The target is a ferredoxin from Gammaproteobacteria, possibly one domain of a larger protein. Its site combines one face of a helix with neighbouring strands and loops, including the C-terminal tail. The binder is an antibody Fv, numbered sequentially along each chain. All structures and binding effects described here come from computation, and none has been measured.

Target sequence: MAEFYVEINAQANGDHLVHNAACSLLPAKDGIRYLGSIASCASAVKKAAESFRQVNGCPQCATSCHIA

Starting design: VH: EVQLVESGGGLVQPDGSLRLSCAVSGYSITTDYNMNWIRQTPGKGLEWVASVYDGDETYYNPSVKGRITISRDGSKNTFYLQMNSLRAEDTAVYYCAKLRVGRSLFFFDVWGQGTLVTVSS VL: DIQLTQSPSSLSASVGDRVTITCRASKSVSKIYVNYLNWYQQKPGRAPKLLIYAASRLQSGVPSRFSGSGSGTDFTLTISSLQPEDFATYYCQQSDIEPWTFGQGTKVEIK

This is the structural model for those sequences.
């Protein structure tokens, strides 16, 4: 289980990135939304997709769930 | 081009063990940990077995938990499925497959050709 | 777990026929933005190949005679004009809730 967050603001390409709590690229607290204690980045990205139309995994901390 | 090649299948007696390999070409598994094992039988059809993700996070179908372990070796660019205490119901063709995730994509897009495991009854 | 039930389990058809296969999920696999239902084609001795994702989106390289529709618990794969290379087994698969599950398959055979 890991703690996951999604960026509230989209990247330039429209992606709202999903990060684990340990990610060095994790933005400040006011720019992220807590997703929960979740078993996989796949489940975390899916949960974030309940709130945002375009969601992707962080290319650093969720590479298995990232599409370039 | 990404390619996956399974090996290590064969005939095994009940309660025996096998290790399956999934050799990866087209990318380094040290940069993308994602791999899944899916098996297929005439009786149960296609069944997801195990997954590995970033940080070697592993997940197992409850039907195999405790008997099967997924792992990887970056120096050989290969994922493994260690299968112990094998039962007749484990007889299947085993595929490795890469799950594509992100931007509303959640599907298995690259599959190996499979390796047959037969557990004698 | 989400159980997927396909109908029919098998069918016989001729080249040129319109073929419709259904998939019913035991729980909704639809979310606000995405239907988590995929369709695969499998030929004997081969691994499954993705045809349709998100219920209705055609995978790159898949002929336009394949289409998908549905939401909630009821989904349909349609082949508008069956071709010789389409005789195969078709599976639906849900990616909403782990464990990922597949339908039992629908075998499409030559009449």
């Amino acid at each position: 289980m890991a703690e996951f967050y999604v960026e509230i603001n989209a990247q330039a390409n429209g992606d709202h990135l999903v990060h684990n709590a340990a990610c060095s690229l994790l933005p400040a607290k006011d720019g992220i939304r807590y997703l929960g204690s979740i078993a996989s980045c796949a489940s975390a990205v899916k949960k974030a997709a309940e709130s945002f139309r375009q969601v992707n995994g962080c290319p650093q901390c969720a590479t298995s769930c990232h599409i370039a | 081009e990404v390619q996956l090649v399974e090996s290590g299948g064969g005939l095994v007696q009940p309660d025996g063990s096998l290790r399956l390999s999934c050799a990866v070409s087209g990318y380094s598994i040290t940069t993308d940990y994602n791999m899944n094992w899916i098996r297929q039988t005439p009786g149960k059809g296609l069944e997801w077995v195990a997954s590995v993700y970033d940080g070697d996070e592993t997940y197992y179908n409850p039907s195999v938990k405790g008997r099967i372990t997924i792992s990887r070796d970056g120096s050989k660019n290969t994922f493994y499925l260690q299968m112990n205490s094998l039962r007749a119901e484990d007889t299947a063709v085993y595929y490795c497959a890469k799950l594509r995730v992100g931007r509303s994509l959640f599907f298995f897009d690259v599959w190996g050709q499979g390796t047959l495991v037969t557990v004698s009854s | 777990d989400i159980q997927l039930t396909q109908s029919p389990s098998s069918l016989s058809a001729s080249v040129g026929d319109r073929v419709t296969i259904t998939c019913r999920a035991s729980k909704s696999v639809s979310k606000i933005y995405v239907n988590y239902l995929n369709w695969y084609q499998q030929k004997p001795g081969r691994a499954p190949k993705l045809l349709i994702y998100a219920a209705s989106r055609l995978q790159s390289g898949v002929p336009s005679r394949f289409s998908g529709s549905g939401s909630g618990t009821d989904f349909t794969l349609t082949i508008s004009s069956l071709q010789p290379e389409d005789f195969a087994t078709y599976y639906c698969q849900q990616s909403d809730i782990e464990p990922w599950t597949f339908g039992q398959g629908t075998k499409v055979e030559i009449k």

In the starting model, heavy-chain CDR-H1 and CDR-H2 meet target A39 to A42 and A62 to S64. CDR-H3 reaches from the helix to target D15, V55 and I67, while the light chain lies against K46, F52 and R53.

The first variant, heavy-chain D54->K/V101->A with light-chain Y36->R, is predicted to weaken binding. Originally, D54 hydrogen-bonds to target T63 and S64, V101 rests on A42 and C65, and Y36 lies against K46. The variant cannot be placed reliably. Charge reversal, lost nonpolar surface and an arginine beside a lysine are all plausible causes.

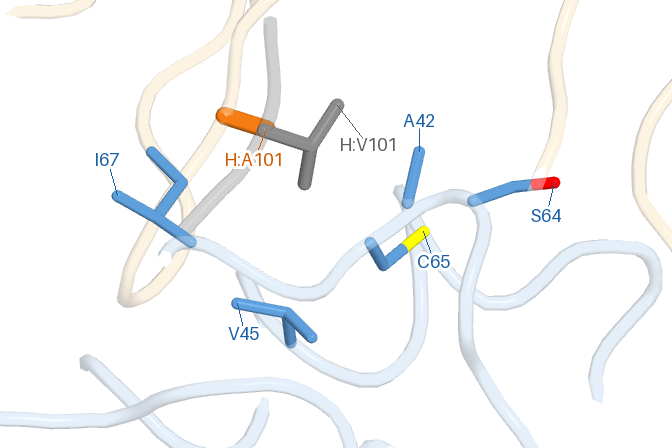
Heavy-chain V101->A near target A42, V45 and C65, with the variant laid onto the earlier pose, the old side chain gray, the new one orange and target residues blue. Dashes in these pictures mark polar contacts in a single prediction; only those that persist from model to model count as bonds in the text.

Heavy-chain D32->S/Y59->D/R103->G also scores below the starting design. D32 only grazes target T63 and S64, but Y59 hydrogen-bonds to the backbone of A39 and S40, and R103 forms a salt bridge with D15 and pairs backbone to backbone with V55. No dependable pose emerges. Losing the salt bridge may matter, though the changes cannot be separated.

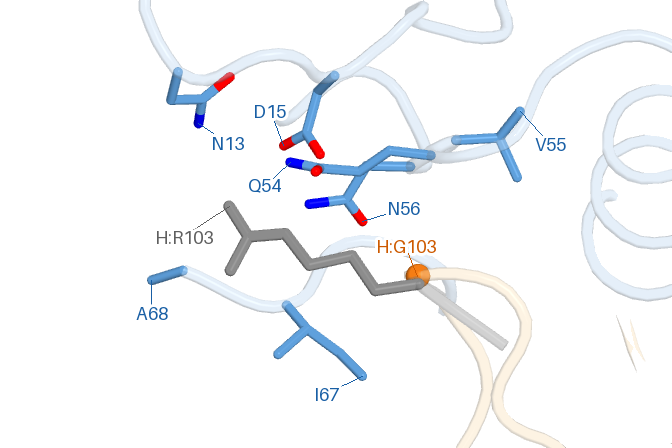
Heavy-chain R103->G near target D15, V55 and N56.

On its own, heavy-chain D54->S is predicted to diminish binding. The aspartate bonds to both backbone and side chains at target T63 and S64, whereas the serine variant has no trustworthy pose. A shorter, neutral side chain probably cannot maintain that network.

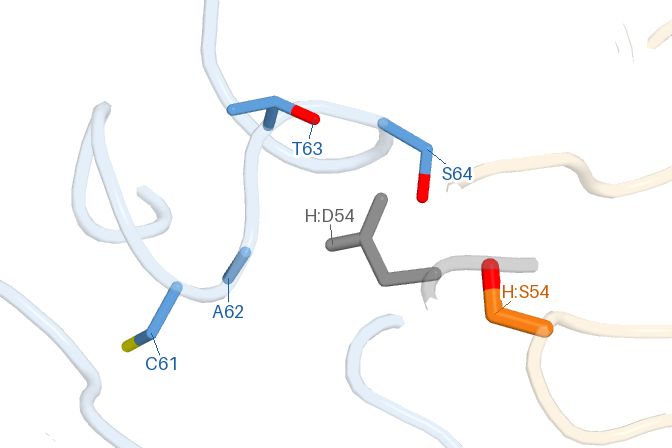
Heavy-chain D54->S beside target A62, T63 and S64.

With heavy-chain R103->Q, the antibody is less likely to bind, by the model. Glutamine can donate hydrogen bonds but cannot replace arginine's salt bridge to target D15. The placement becomes uncertain, suggesting that positive charge helps anchor this loop.

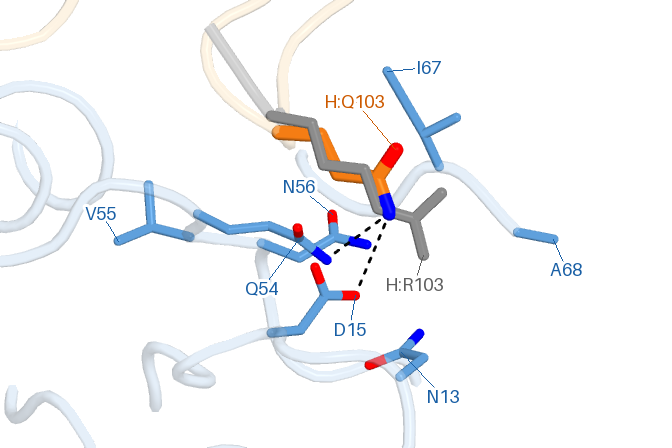
Heavy-chain R103->Q near target D15, V55 and N56.

The heavy-chain pair Y53->Q/R103->Y is inferior by the score, so the starting design remains the running best. It removes a ring that lies on target S40 and A42 along with the charge facing D15. Either loss could explain why the model finds no convincing pose.

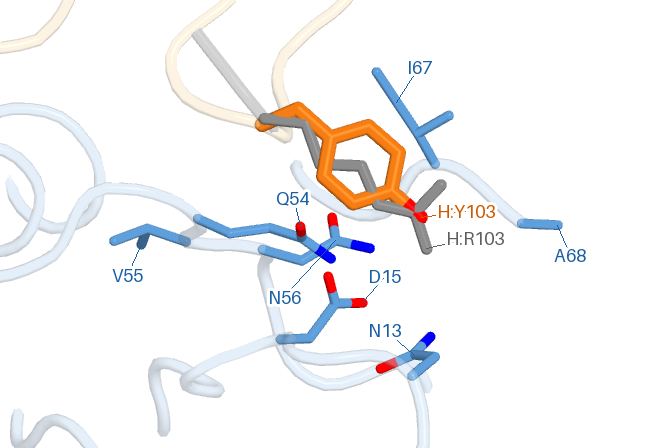
Heavy-chain R103->Y near target D15, Q54 and N56.

Heavy-chain R103->K/L105->Q is predicted to strengthen binding and becomes the running best. Lysine keeps the salt bridge to target D15 and the backbone pairing with V55, and adds packing against N56 and I67. Q105 touches I67 much as leucine does. Elsewhere, heavy-chain D32 gains contact with target S64, N34 loses part of its hold on S64, and D54 loses its bond to the T63 backbone. The flexible lysine may fit more closely while preserving the charge, but neither change is tested alone.

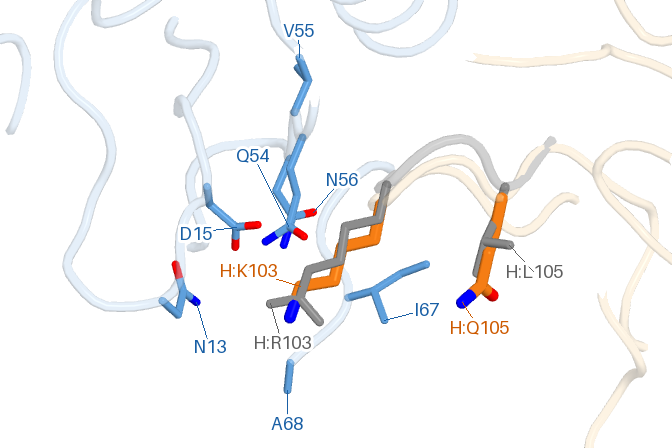
Heavy-chain R103->K/L105->Q near target D15, V55, N56 and I67.

Combining heavy-chain D54->G with light-chain Y33->L scores far below the running best. Before the change, D54 only brushes target C41 and S64, while Y33 spreads across S51, F52 and R53. The variant has no reliable pose. Leucine offers less flat surface than tyrosine, and glycine may loosen CDR-H2, so both could contribute.

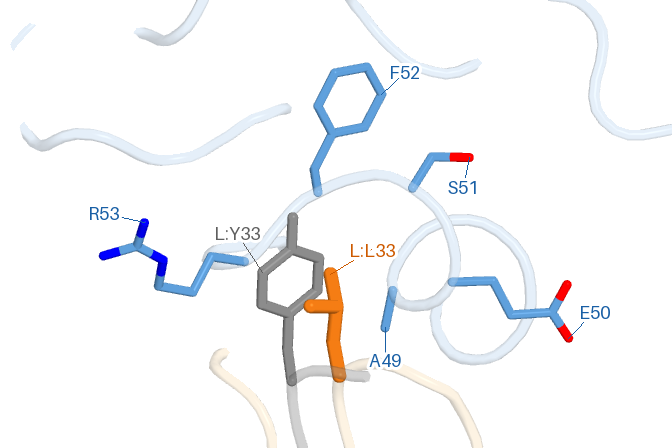
Light-chain Y33->L beside target S51, F52 and R53.

Heavy-chain Y59->L is predicted to boost binding and is carried forward. Tyrosine rests on target A39, whereas leucine makes no lasting target contact. Meanwhile, heavy-chain N34 gains a backbone hydrogen bond to target S64 and D54 regains bonds to T63, although D32 no longer packs against S64. The benefit may be indirect, with the smaller residue letting neighbouring loops settle.

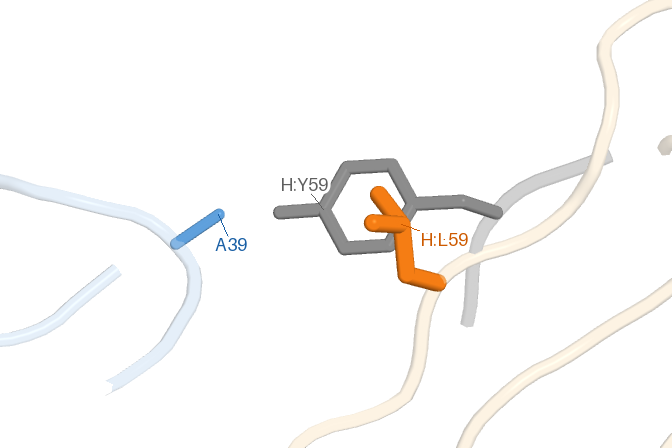
Heavy-chain Y59->L near target A39.

For heavy-chain G102->E/Q105->V with light-chain Y33->E, the model predicts much weaker binding and cannot settle on a pose. G102 lies close to target V45, V55, N56, C65 and I67, probably leaving little room for glutamate. Valine alters the contact with I67, and the light-chain change replaces a ring lying on F52 and R53 with an acid. The individual costs are unknown.

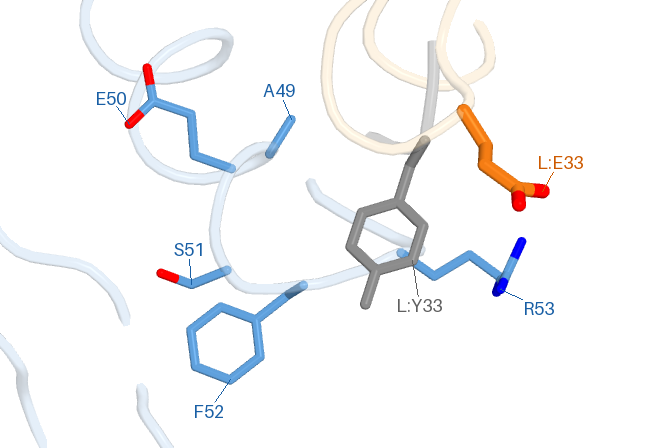
Light-chain Y33->E near target E50, F52 and R53, with the variant laid onto the earlier pose.

Heavy-chain E57->F scores about level with the running best and is not kept. Glutamate's hydrogen bond to the backbone of target M1 gives way to ring packing on A39, and heavy-chain D54 loses a bond to T63. The nonpolar gain and polar losses appear to cancel.

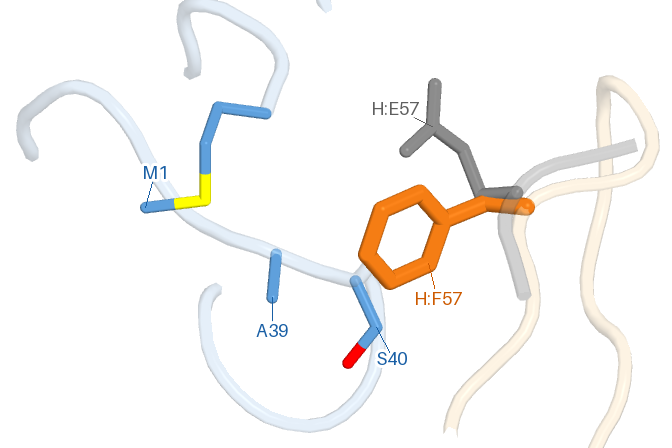
Heavy-chain E57->F near target M1, A39 and S40.

Heavy-chain K103->Y is predicted to diminish binding sharply. Tyrosine hydrogen-bonds to target D15 and N56 and packs against them, Q54 and I67, but both the salt bridge and the backbone pairing with V55 disappear. Together with the glutamine result, this suggests that neutral contacts are a poor substitute for a positive charge facing D15.

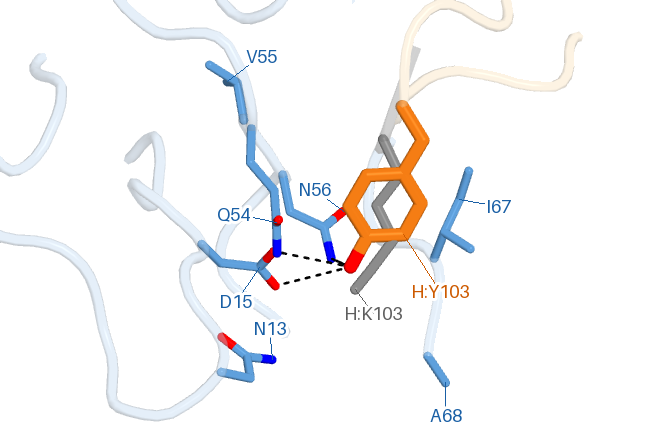
Heavy-chain K103->Y near target D15, Q54, N56 and I67.

The heavy-chain combination D32->S/L59->Y/K103->G is far inferior by the score, with no credible pose. It removes the aspartate that now hydrogen-bonds to target S64, restores the less favored tyrosine at 59, and deletes the side chain that meets D15, N56 and I67. The lost charge fits the other results at 103, though it is not isolated here.

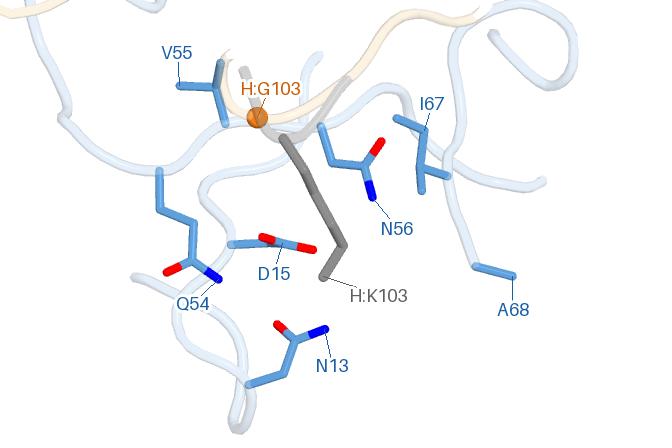
Heavy-chain K103->G near target D15, N56 and I67.

Heavy-chain N34->R makes binding much less likely, by the model. Asparagine sits against target S64 with a backbone hydrogen bond, while the arginine variant cannot be positioned with confidence. A long, charged side chain may be hard to bury among the small, uncharged target residues here.

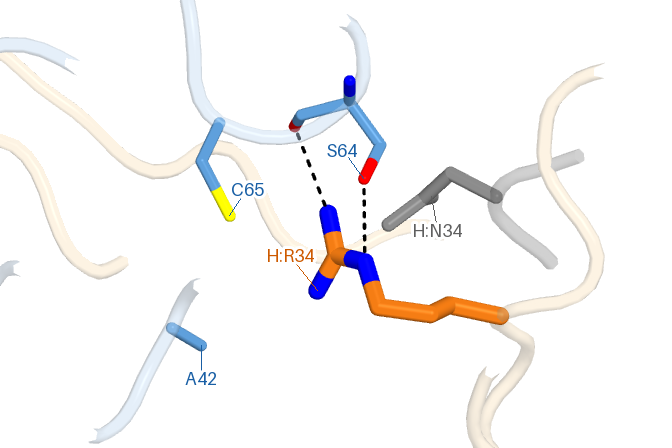
Heavy-chain N34->R near target A42, S64 and C65.

Heavy-chain T31->S/N34->F/E57->F scores above the running best and replaces it. F34 gives up the hydrogen bond to target S64 but packs across C41, A42, S64 and C65. F57 trades the M1 bond for contact with A39, and S31, like threonine, only skims the target. Heavy-chain D54 shifts from T63 and S64 to S40 and the C41 backbone, while D32 packs on S64 again. Since E57->F alone makes little difference, a neutral ring at 34 is an attractive explanation, but the evidence supports only the combination.

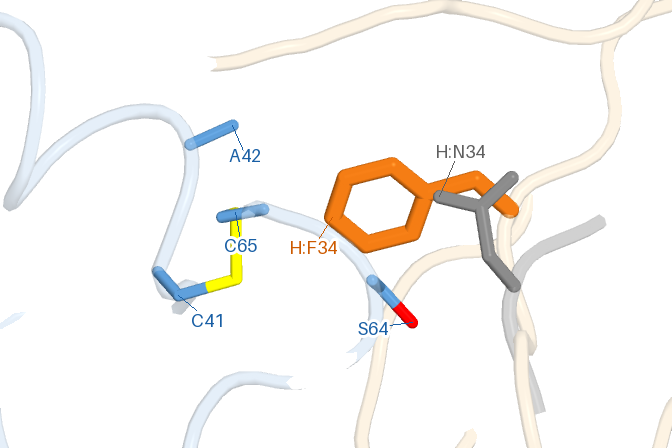
Heavy-chain N34->F beside target C41, A42, S64 and C65.

Heavy-chain L59->D is superior by the score and is also carried forward. Neither residue touches the target consistently, so the contacts do not explain the gain. Aspartate at 59 also appears in an earlier low-scoring triple change, a reminder that a combination's result need not apply to each member.

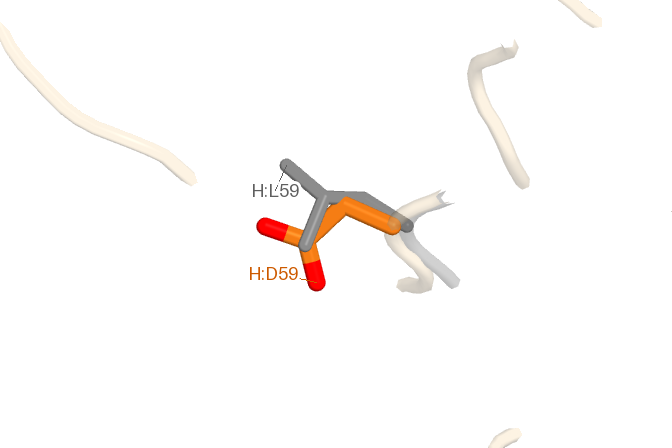
Heavy-chain L59->D, with no target residue close enough to be drawn.

Heavy-chain Y33->W/G102->S is predicted to weaken binding greatly. Y33 makes a backbone hydrogen bond to target S64 and G102 lightly touches the surface around V55 and C65, but neither replacement holds a contact. The pose shifts: heavy-chain D32 leaves target S64 and Y53 leaves A42, although F106 gains V45. Extra bulk at either position may displace the loops.

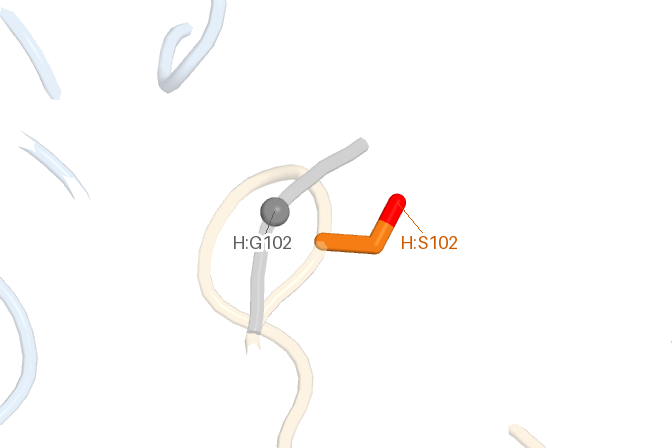
Heavy-chain G102->S, with the old binder laid onto the new pose and no target residue close enough to be drawn.

The best design overall carries heavy-chain T31->S/N34->F/E57->F/Y59->D/R103->K/L105->Q and the original light chain. It scores far above the start, and its predicted interface is confident.

Final design: VH: EVQLVESGGGLVQPDGSLRLSCAVSGYSITSDYFMNWIRQTPGKGLEWVASVYDGDFTDYNPSVKGRITISRDGSKNTFYLQMNSLRAEDTAVYYCAKLRVGKSQFFFDVWGQGTLVTVSS VL: DIQLTQSPSSLSASVGDRVTITCRASKSVSKIYVNYLNWYQQKPGRAPKLLIYAASRLQSGVPSRFSGSGSGTDFTLTISSLQPEDFATYYCQQSDIEPWTFGQGTKVEIK

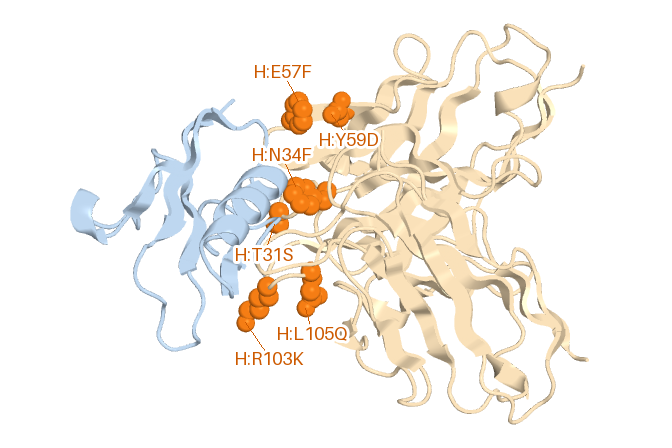
The whole final complex, with the target pale blue, the binder pale orange and side chains that differ from the start as orange spheres.

Against this target, the predictions most clearly favor a long, positive side chain at heavy-chain 103, paired with target D15 while the backbone meets V55. Lysine is retained there, whereas glutamine and tyrosine each score lower. They also favor aspartate over serine at heavy-chain 54, although its partners vary with the pose, and aspartate over leucine at 59, away from direct contact.

The patch around target A42, S64 and C65 appears to suit neutral packing from heavy-chain F34, Y53 and V101, with D32 and Y33 hydrogen-bonding to S64. Along the helix and the following loop, heavy-chain F106 and light-chain Y36 lie on target K46, and light-chain Y33 covers E50 to R53. These preferences rest on modelled contacts and combined changes, so they are less certain.

The predictions argue against removing the charge at heavy-chain 103 or placing arginine at 34. More tentatively, they favor keeping glycine at heavy-chain 102 and tyrosine at position 33 of both chains, since every variant that replaces one of them scores far lower.